# Nanobody mutations against a BapA prefix-like domain

The target is the BapA prefix-like domain-containing protein of Acinetobacter indicus.

Target sequence: MPNIAVTSKETQQLLLSADTNTVTLSENSVVKIDTAIEDVASITREGNAAIVNLKNGEKIVIESYFDDPLDSHHIVFDNGEQLYWAEFANAAGEILPTIKYHFIETIRVC

Starting nanobody, the first template, numbered sequentially like the target: QVQLQESGGGLVQAGGSLRLSCAASGSLSSSDDVGWYRQAPGKQREFVAISVLEFRMYAGSVKGRFTISRDNAKNTVYLQMNSLEPEDTAVYYCNVRRKYGSYWGQGTQVTVSA

Predicted complex (target, then binder):
Amino acid sequence: MPNIAVTSKETQQLLLSADTNTVTLSENSVVKIDTAIEDVASITREGNAAIVNLKNGEKIVIESYFDDPLDSHHIVFDNGEQLYWAEFANAAGEILPTIKYHFIETIRVC
Amino acid sequence: QVQLQESGGGLVQAGGSLRLSCAASGSLSSSDDVGWYRQAPGKQREFVAISVLEFRMYAGSVKGRFTISRDNAKNTVYLQMNSLEPEDTAVYYCNVRRKYGSYWGQGTQVTVSA
Repeated sequence: MPNIAVTSKETQQLLLSADTNTVTLSENSVVKIDTAIEDVASITREGNAAIVNLKNGEKIVIESYFDDPLDSHHIVFDNGEQLYWAEFANAAGEILPTIKYHFIETIRVC
Repeated sequence: QVQLQESGGGLVQAGGSLRLSCAASGSLSSSDDVGWYRQAPGKQREFVAISVLEFRMYAGSVKGRFTISRDNAKNTVYLQMNSLEPEDTAVYYCNVRRKYGSYWGQGTQVTVSA
């Protein structure tokens, strides 16, 4: 099971860091998954959950991702060297035909 | 309600630099997603850069050349564009996304000549 770190966008605090395949979101969050984008087969929607389907057949379940269409959650993948933001759904919560991955640069010092 | 006004566009030769500014009429919060998109003639609007929490996220085509920044005290978002290429020619739009809505500016033209 990959490490999943959930950070609140509203408080900027870490809400969860655990080796798990399931998390539930309670507020606008960035979900960082320690998984390489090359290992991701697809991201799909089941009800209000976002499901990260890995090429090895494993699934990561992010519950409540789509509960509120006004929420602005983000999924980020970390391969240990580089972070990628996954653009996988439109504003209406409809899954895009393909995932677009975007390069991330972290701010290290304030 | 937030109103956004871009500035700093213009004509520049390839290899040159521009700095775009986006002035917000209301207060920007550290929890707001702020970003830049662009639209070239005959193309769909495309993602350029977004600032989310401690993360600065970039399209692969601008990685290492463009830098997004924000100054919340001035309610201003910046895009520093270096090593410009003709393919960067587009109207650049500022975007702010918060819980209750997404807000766009009117855009500023950037033209990069060979």

All structures here are predicted, and the binding outcomes are computed from them rather than measured.

## The CDR3 tip and its neighbours

Binder Tyr100, in CDR3, has no consistent contact with the target. Which direction does predicted binding move with Tyr100 to Lys?

Result: Nowhere; it stays about flat, and the template is kept. The lysine only grazes target Leu70, probably too lightly to matter.

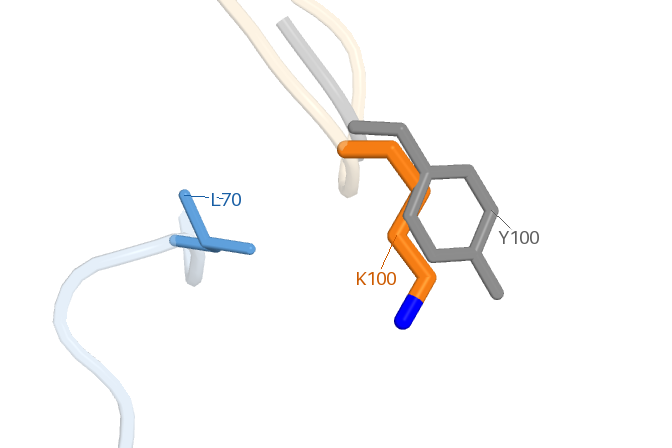
Tyr100 to Lys beside target Leu70, with the old side chain gray, the new one orange and target residues blue. In every panel, a dashed line is a polar contact in that particular model; the text goes by what most predictions agree on, which may be fewer bonds.

Binder Lys99 brushes target Glu10, Asn28, Asp68, Leu70 and Asp71. Is Lys99 to Met a gain-of-affinity substitution?

Result: No, it reduces predicted affinity and is dropped. The mutant cannot be placed reliably on the target. A greasy side chain may be a poor match for this largely polar, acidic patch.

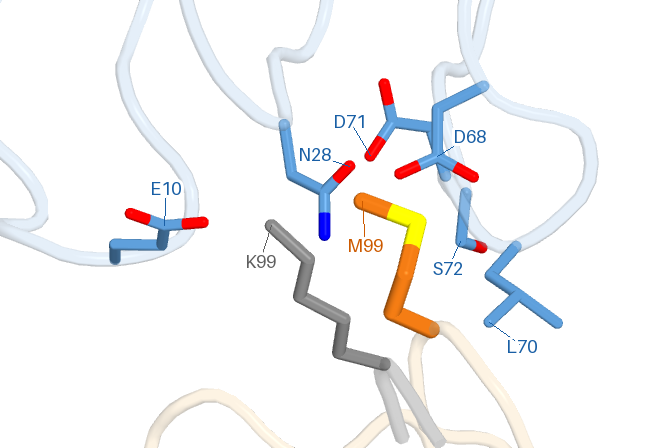
Lys99 to Met, overlaid on the template's pose, near target Glu10, Asn28, Asp68, Leu70 and Asp71.

Suppose the binder carried Asp32 to His, Lys99 to Gly, Tyr100 to Lys and Ser102 to Thr. Of the old residues, only Lys99 touches the target, and lightly. Would this be a poorer binder?

Result: No, it is predicted to be a better one, and it becomes the template. Lys100 now lies against target Asp68 and Leu70 and forms salt bridges with Asp68 and Asp71. Gly99 skims the surface, while His32 and Thr102 make no lasting contact. Elsewhere, binder Met57 reaches target His74, and binder Asp33 loses its hydrogen bond to that histidine. Since Lys100 alone changed little, the gain seems to need its companions; perhaps a flexible glycine lets the lysine reach the acids.

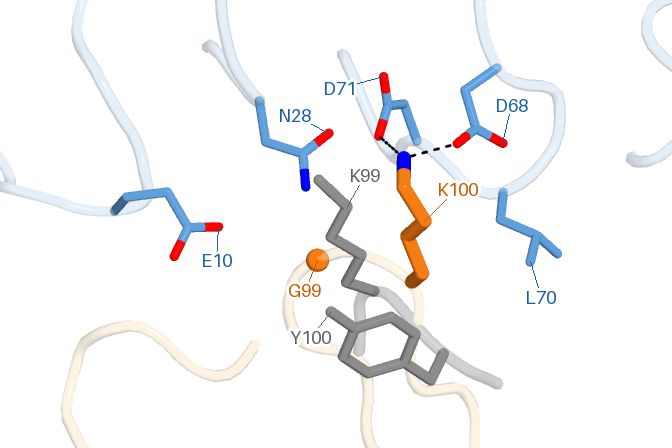
Lys99 to Gly and Tyr100 to Lys with target Glu10, Asn28, Asp68, Leu70 and Asp71.

## CDR2 and the flanking loops

Binder Leu53, in CDR2, nestles among target Thr7, Lys9, Gln12 and Val30. Which way does predicted binding move with Leu53 to Phe?

Result: Sharply downward, so leucine stays. No dependable binding arrangement emerges. A rigid ring may fit this site less well than the smaller, branched leucine.

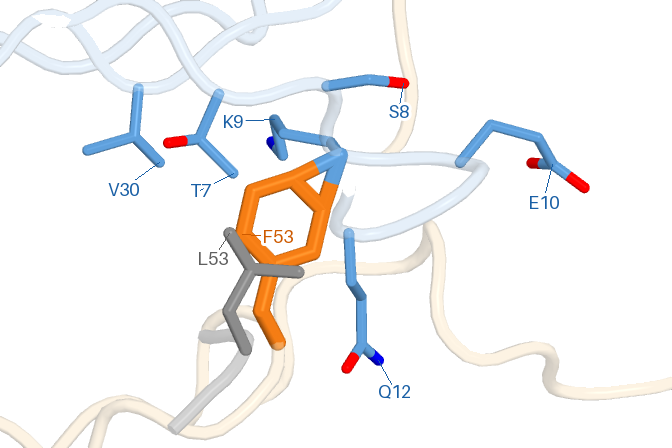
Leu53 to Phe among target Thr7, Lys9, Gln12 and Val30.

Next door, binder Val52 rests against target Lys9 and His74. Does Val52 to Ile raise predicted affinity?

Result: No, it lowers it greatly, and valine stays. The mutant's position on the target is uncertain. Isoleucine adds just one carbon, which suggests there is little room to spare.

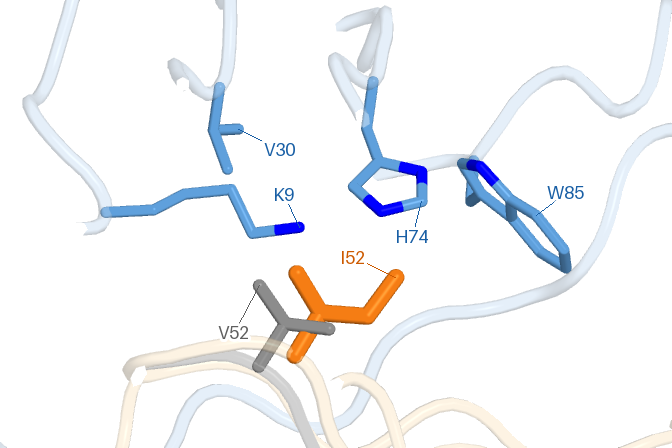
Val52 to Ile with target Lys9, Val30, His74 and Trp85.

Binder Thr102, toward the end of CDR3, has no regular partner on the target. Suppose Thr102 to His were present. Would binding be poorer?

Result: No, it is predicted to be about as good as before, and the template is unchanged. Histidine finds no partner either, consistent with a position outside the interface.

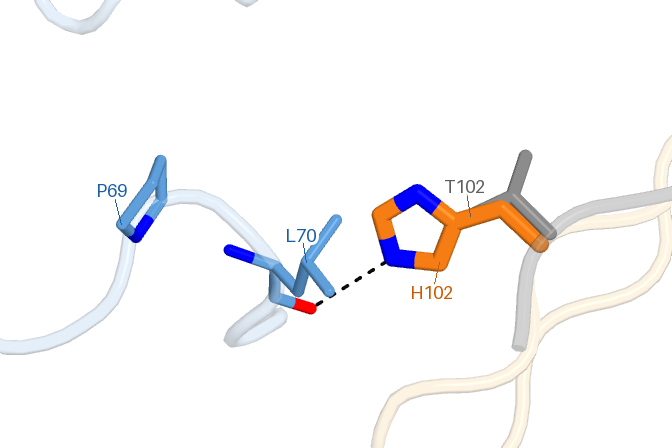
Thr102 to His near target Pro69 and Leu70.

A mutant combines Met57 to Phe with the reversions Gly99 to Lys, Lys100 to Tyr and Thr102 to Ser. Binder Met57 covers target His74, Trp85 and Ile104, Gly99 skims the surface, Lys100 pairs with target Asp68 and Asp71, and Thr102 is free. Which direction does predicted binding move?

Result: Downward, and the mutant is set aside. Phe57 keeps target Trp85 and Ile104 but trades His74 for Val76. Tyr100 touches target Leu70 without the salt bridges, and Lys99 makes only glancing contacts. Binder Glu54 loses its backbone hydrogen bond to target Ile107, although binder Asp33 regains its bond to target His74. The lost charge pairs and backbone bond may outweigh the gains, but no single mutation can be blamed.

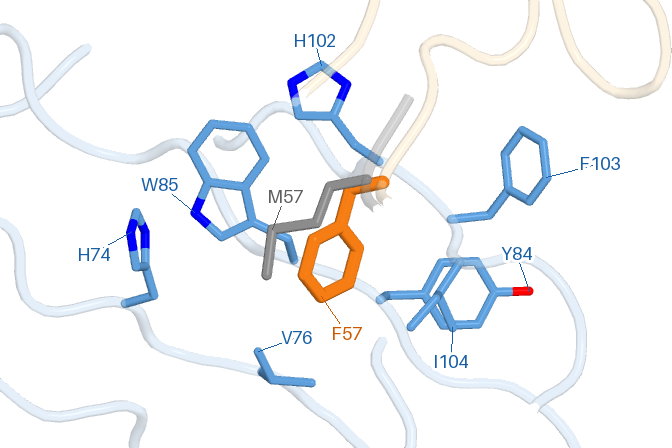
Met57 to Phe with target His74, Val76, Trp85 and Ile104.

Consider Asp33 to Leu, Leu53 to Phe, Arg97 to Leu and Lys100 to Arg together. Binder Asp33 forms a salt bridge with target Lys9, and Arg97 touches target Ser72 and hydrogen-bonds to the Leu70 backbone. Leu53 and Lys100 sit as before. Is this a gain-of-affinity combination?

Result: No, predicted affinity falls steeply, and nothing is carried forward. The complex cannot be modelled with confidence. Phe53 alone was very costly, and the leucines, which cannot make the side-chain bonds of Asp33 and Arg97, may add to the damage.

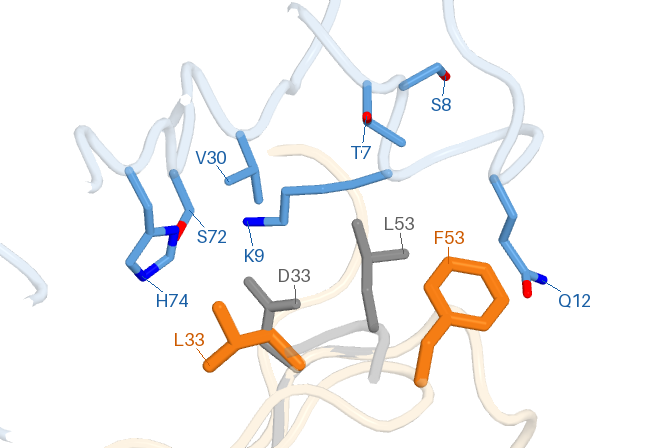
Leu53 to Phe and Asp33 to Leu, overlaid on the template's pose, with target Lys9, Val30, Ser72 and His74.

Suppose Ser30 to Met, Val52 to Thr, Leu53 to Asp and Lys100 to Arg were present. Binder Ser30 hydrogen-bonds to target Gln12, Val52 and Leu53 both lean on target Lys9, and Lys100 meets the acidic loop at target Asp68 and Asp71. Would this be a poorer binder?

Result: Yes, a far poorer one in the prediction, so the template stands. No trustworthy pose is found. Making the hydrophobic pair at 52 and 53 polar is a plausible cause, especially with a charge near target Val30, though the effects cannot be separated.

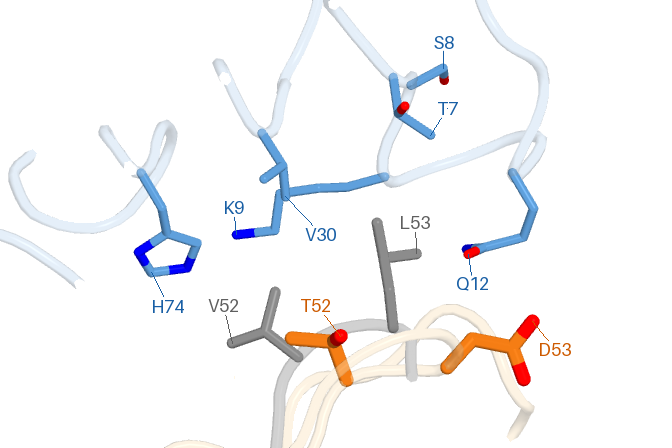
Leu53 to Asp and Val52 to Thr with target Thr7, Lys9, Val30 and His74.

## CDR1 and the end of CDR3

Binder Ser31, in CDR1, lightly touches target Lys9, Glu10 and Gln12. Which direction does predicted binding move with Ser31 to Pro?

Result: Strongly upward, and this mutant becomes the template. Proline has no stable contact of its own, and binder Ser30 loses its hydrogen bond to target Gln12. However, binder His32 and Asp33 now press against target Lys9, and the Gly99 backbone hydrogen-bonds to target Asn28. Proline restricts the backbone, so it may hold CDR1 in a shape that seats its neighbours better.

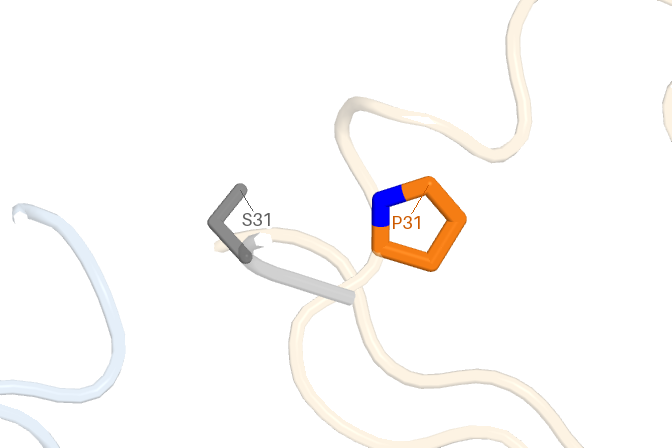
Ser31 to Pro, with the earlier binder overlaid on the mutant's pose and no target residue close enough to draw.

Binder Thr102 still sits clear of the target. With Pro31 in place, is Thr102 to His a gain-of-affinity substitution?

Result: Yes, predicted affinity improves, and His102 joins the template. It makes no persistent contact, so the contacts do not explain the gain. The same mutation was neutral earlier, and its benefit may depend on the background.

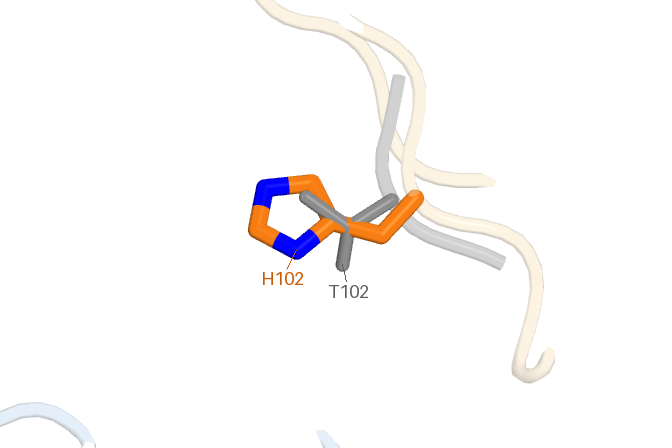
Thr102 to His, with no target residue near enough to be shown.

## The CDR2 strand and surrounding loops

Binder Phe55 lies on a hydrophobic patch formed by target Val30, Leu83 and Ile104. Suppose Phe55 to Ser were present. Would the nanobody bind more poorly?

Result: Yes, much more poorly by prediction, and the mutation is discarded. Serine only grazes target Ile104 and residues further along that chain. Binder Glu54 loses its backbone bond to target Ile107, and binder Met57 leaves target His74. The ring probably both covers the patch and anchors the neighbouring backbone.

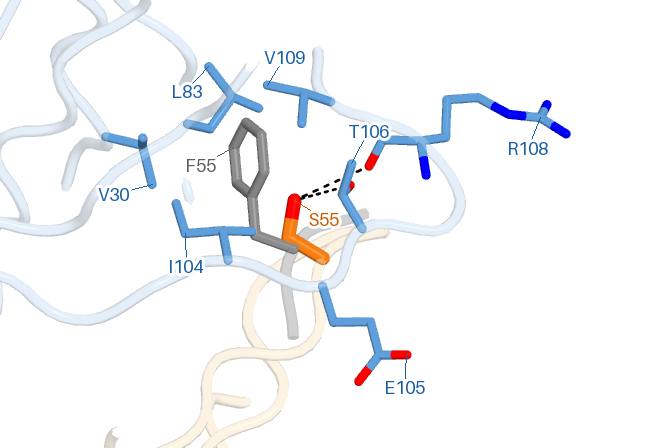
Phe55 to Ser with target Val30, Leu83, Ile104 and Thr106.

Take Asp33 to Glu, Phe55 to Thr, Arg97 to His and Lys100 to Val together. Binder Asp33 bonds to target Lys9 and Ser72, Phe55 covers the hydrophobic patch, Arg97 touches target Ser72, and Lys100 pairs with the acidic loop. Which way does predicted binding move?

Result: Far downward, leaving the template as it is. The mutant has no convincing placement. Threonine may be too small for the patch, as serine seemed to be, and valine cannot form salt bridges, but each mutation's share is unknown.

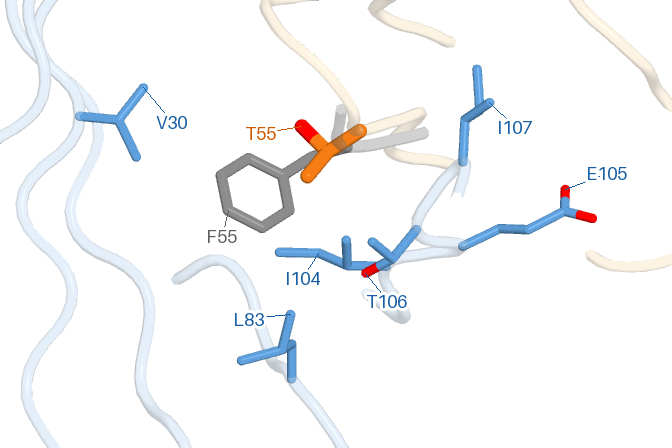
Phe55 to Thr with target Val30, Leu83, Ile104 and Thr106.

Binder Phe55 again starts against target Val30, Leu83 and Ile104. Is Phe55 to Tyr a gain-of-affinity substitution?

Result: No, predicted affinity is essentially unchanged, and phenylalanine is retained. Tyrosine keeps those contacts and adds target Thr106. The ring seems to be what counts, with the hydroxyl tolerated.

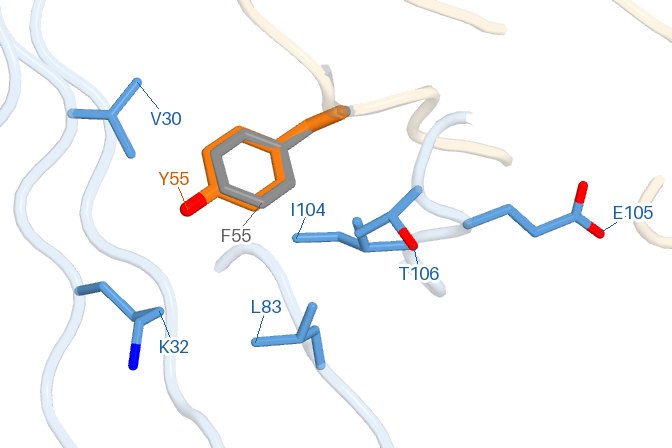
Phe55 to Tyr with target Val30, Leu83, Ile104 and Thr106.

The backbone of binder Gly99 hydrogen-bonds to target Asn28. With Gly99 to Ser, would this become a poorer binder?

Result: Yes, it is predicted to be poorer, so glycine stays. Serine merely brushes target Glu10 and Asn28, and the hydrogen bond is gone. Even a small side chain may disfavor the backbone shape that the bond requires.

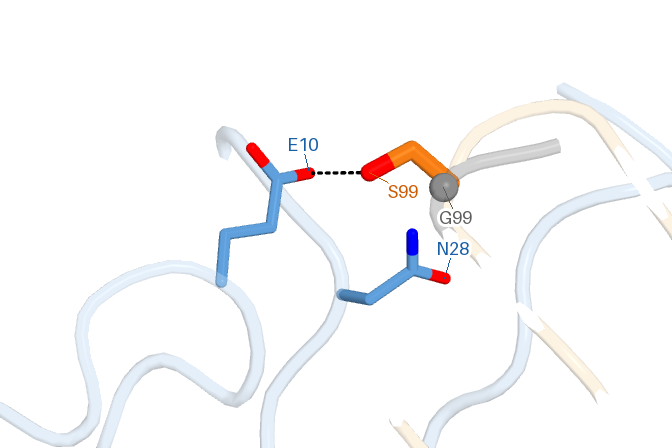
Gly99 to Ser beside target Glu10 and Asn28.

Binder Met57 fits against target His74, Trp85 and Ile104. Which direction does predicted binding move with Met57 to Lys?

Result: Steeply downward, and methionine is kept. No reliable pose results. Lysine is similar in length, but burying its charge among these largely nonpolar side chains is probably costly.

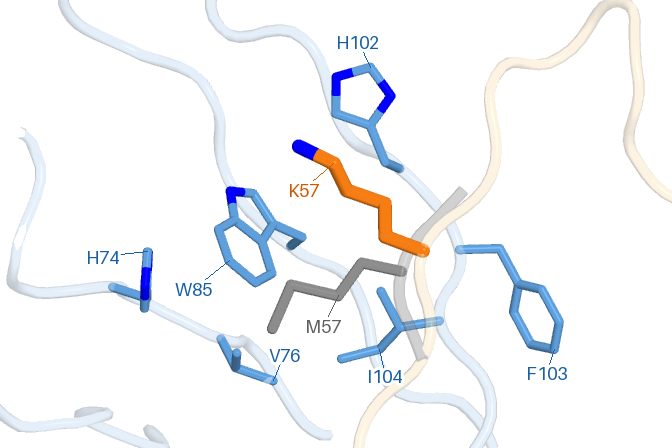
Met57 to Lys with target His74, Val76, Trp85 and Ile104.

Binder Arg56 pairs backbone to backbone with target Glu105 and rests on Ile107. Is Arg56 to Lys expected to increase affinity?

Result: No, it reduces predicted affinity, and arginine stays. Lysine preserves both interactions, so the contacts give no clear explanation. Arginine's broad, flat tip may simply cover the surface better.

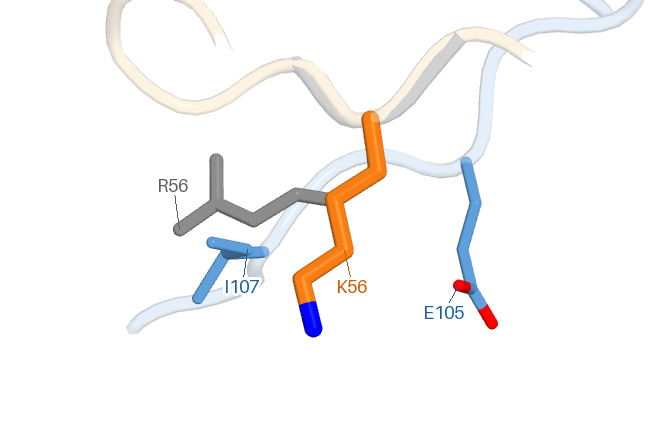
Arg56 to Lys with target Glu105 and Ile107.

Suppose His32 to Ser, Leu53 to Phe, Gly99 to Arg and Lys100 to Arg were present. Binder His32 lies against target Lys9 and Asn28, and Leu53 against Thr7, Gln12 and Val30. Gly99 bonds to target Asn28, and Lys100 to Asp68 and Asp71. Would this be a poorer binder?

Result: Yes, it is predicted to be far poorer, and it is not adopted. Phe53 adds contacts with target Ser8 and Lys9, and Arg99 gains a salt bridge with target Glu10. But Ser32 loses touch, the bond to target Asn28 disappears, and Arg100 only skims target Leu70. Binder Val52 also leaves target Lys9, and Phe55 leaves target Val30. The bulkier residues may displace better interactions than they create, though none is tested alone here.

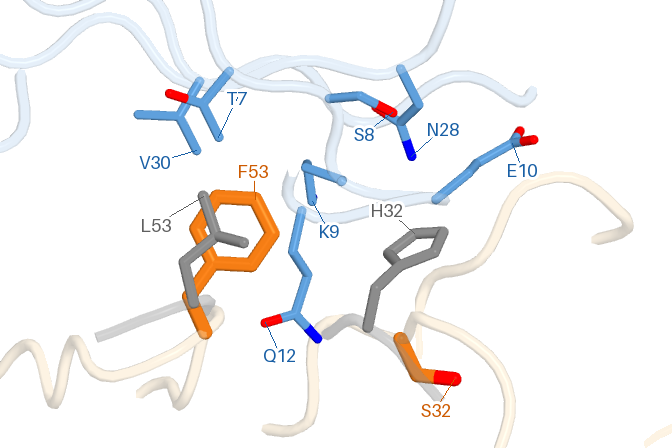
Leu53 to Phe and His32 to Ser with target Thr7, Lys9, Gln12, Asn28 and Val30.

## The whole interface

The best design carries Ser31 to Pro, Asp32 to His, Lys99 to Gly, Tyr100 to Lys and Ser102 to His. It is predicted to bind far better than the starting nanobody, with a confidently modelled interface.

Final sequence: QVQLQESGGGLVQAGGSLRLSCAASGSLSSPHDVGWYRQAPGKQREFVAISVLEFRMYAGSVKGRFTISRDNAKNTVYLQMNSLEPEDTAVYYCNVRRGKGHYWGQGTQVTVSA

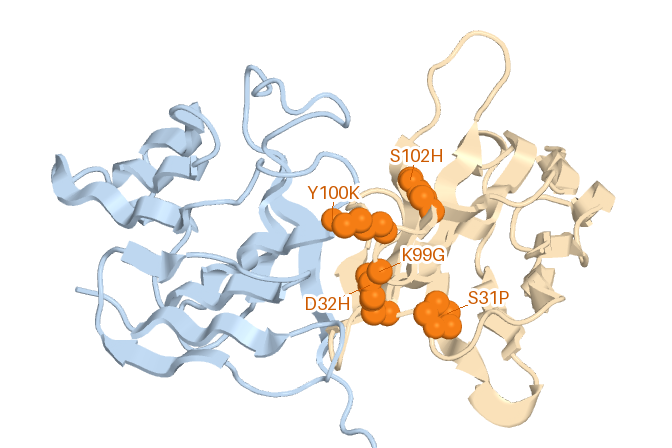
The final complex, with the target pale blue, the binder pale orange and side chains that differ from the start as orange spheres.

The predictions favor a binder whose CDR2 runs alongside the target's C-terminal strand, with the backbones of binder Glu54, Arg56 and Tyr58 bonded to target Ile107, Glu105 and Phe103. Around this pairing they favor close-fitting hydrophobic side chains: valine at 52, leucine at 53, phenylalanine or tyrosine at 55, and methionine at 57. Arginine is preferred to lysine at 56. Framework Phe47 and Lys63, never varied, extend the contact over target Trp85, His102 and Phe103.

In CDR1, the predictions favor Pro31, with His32 and the acidic Asp33 meeting target Lys9. In CDR3, they favor Gly99 bonded to target Asn28, followed by Lys100 reaching target Asp68 and Asp71. Arg97 on target Ser72 and Asp33 were changed only in combinations, so their individual importance is less certain. Binder His102 helps only in the later template, for no visible reason.

The changes to avoid, by these predictions, are extra bulk at 52 or 53, a small polar residue at 55, a positive charge at 57, and a side chain in place of Gly99.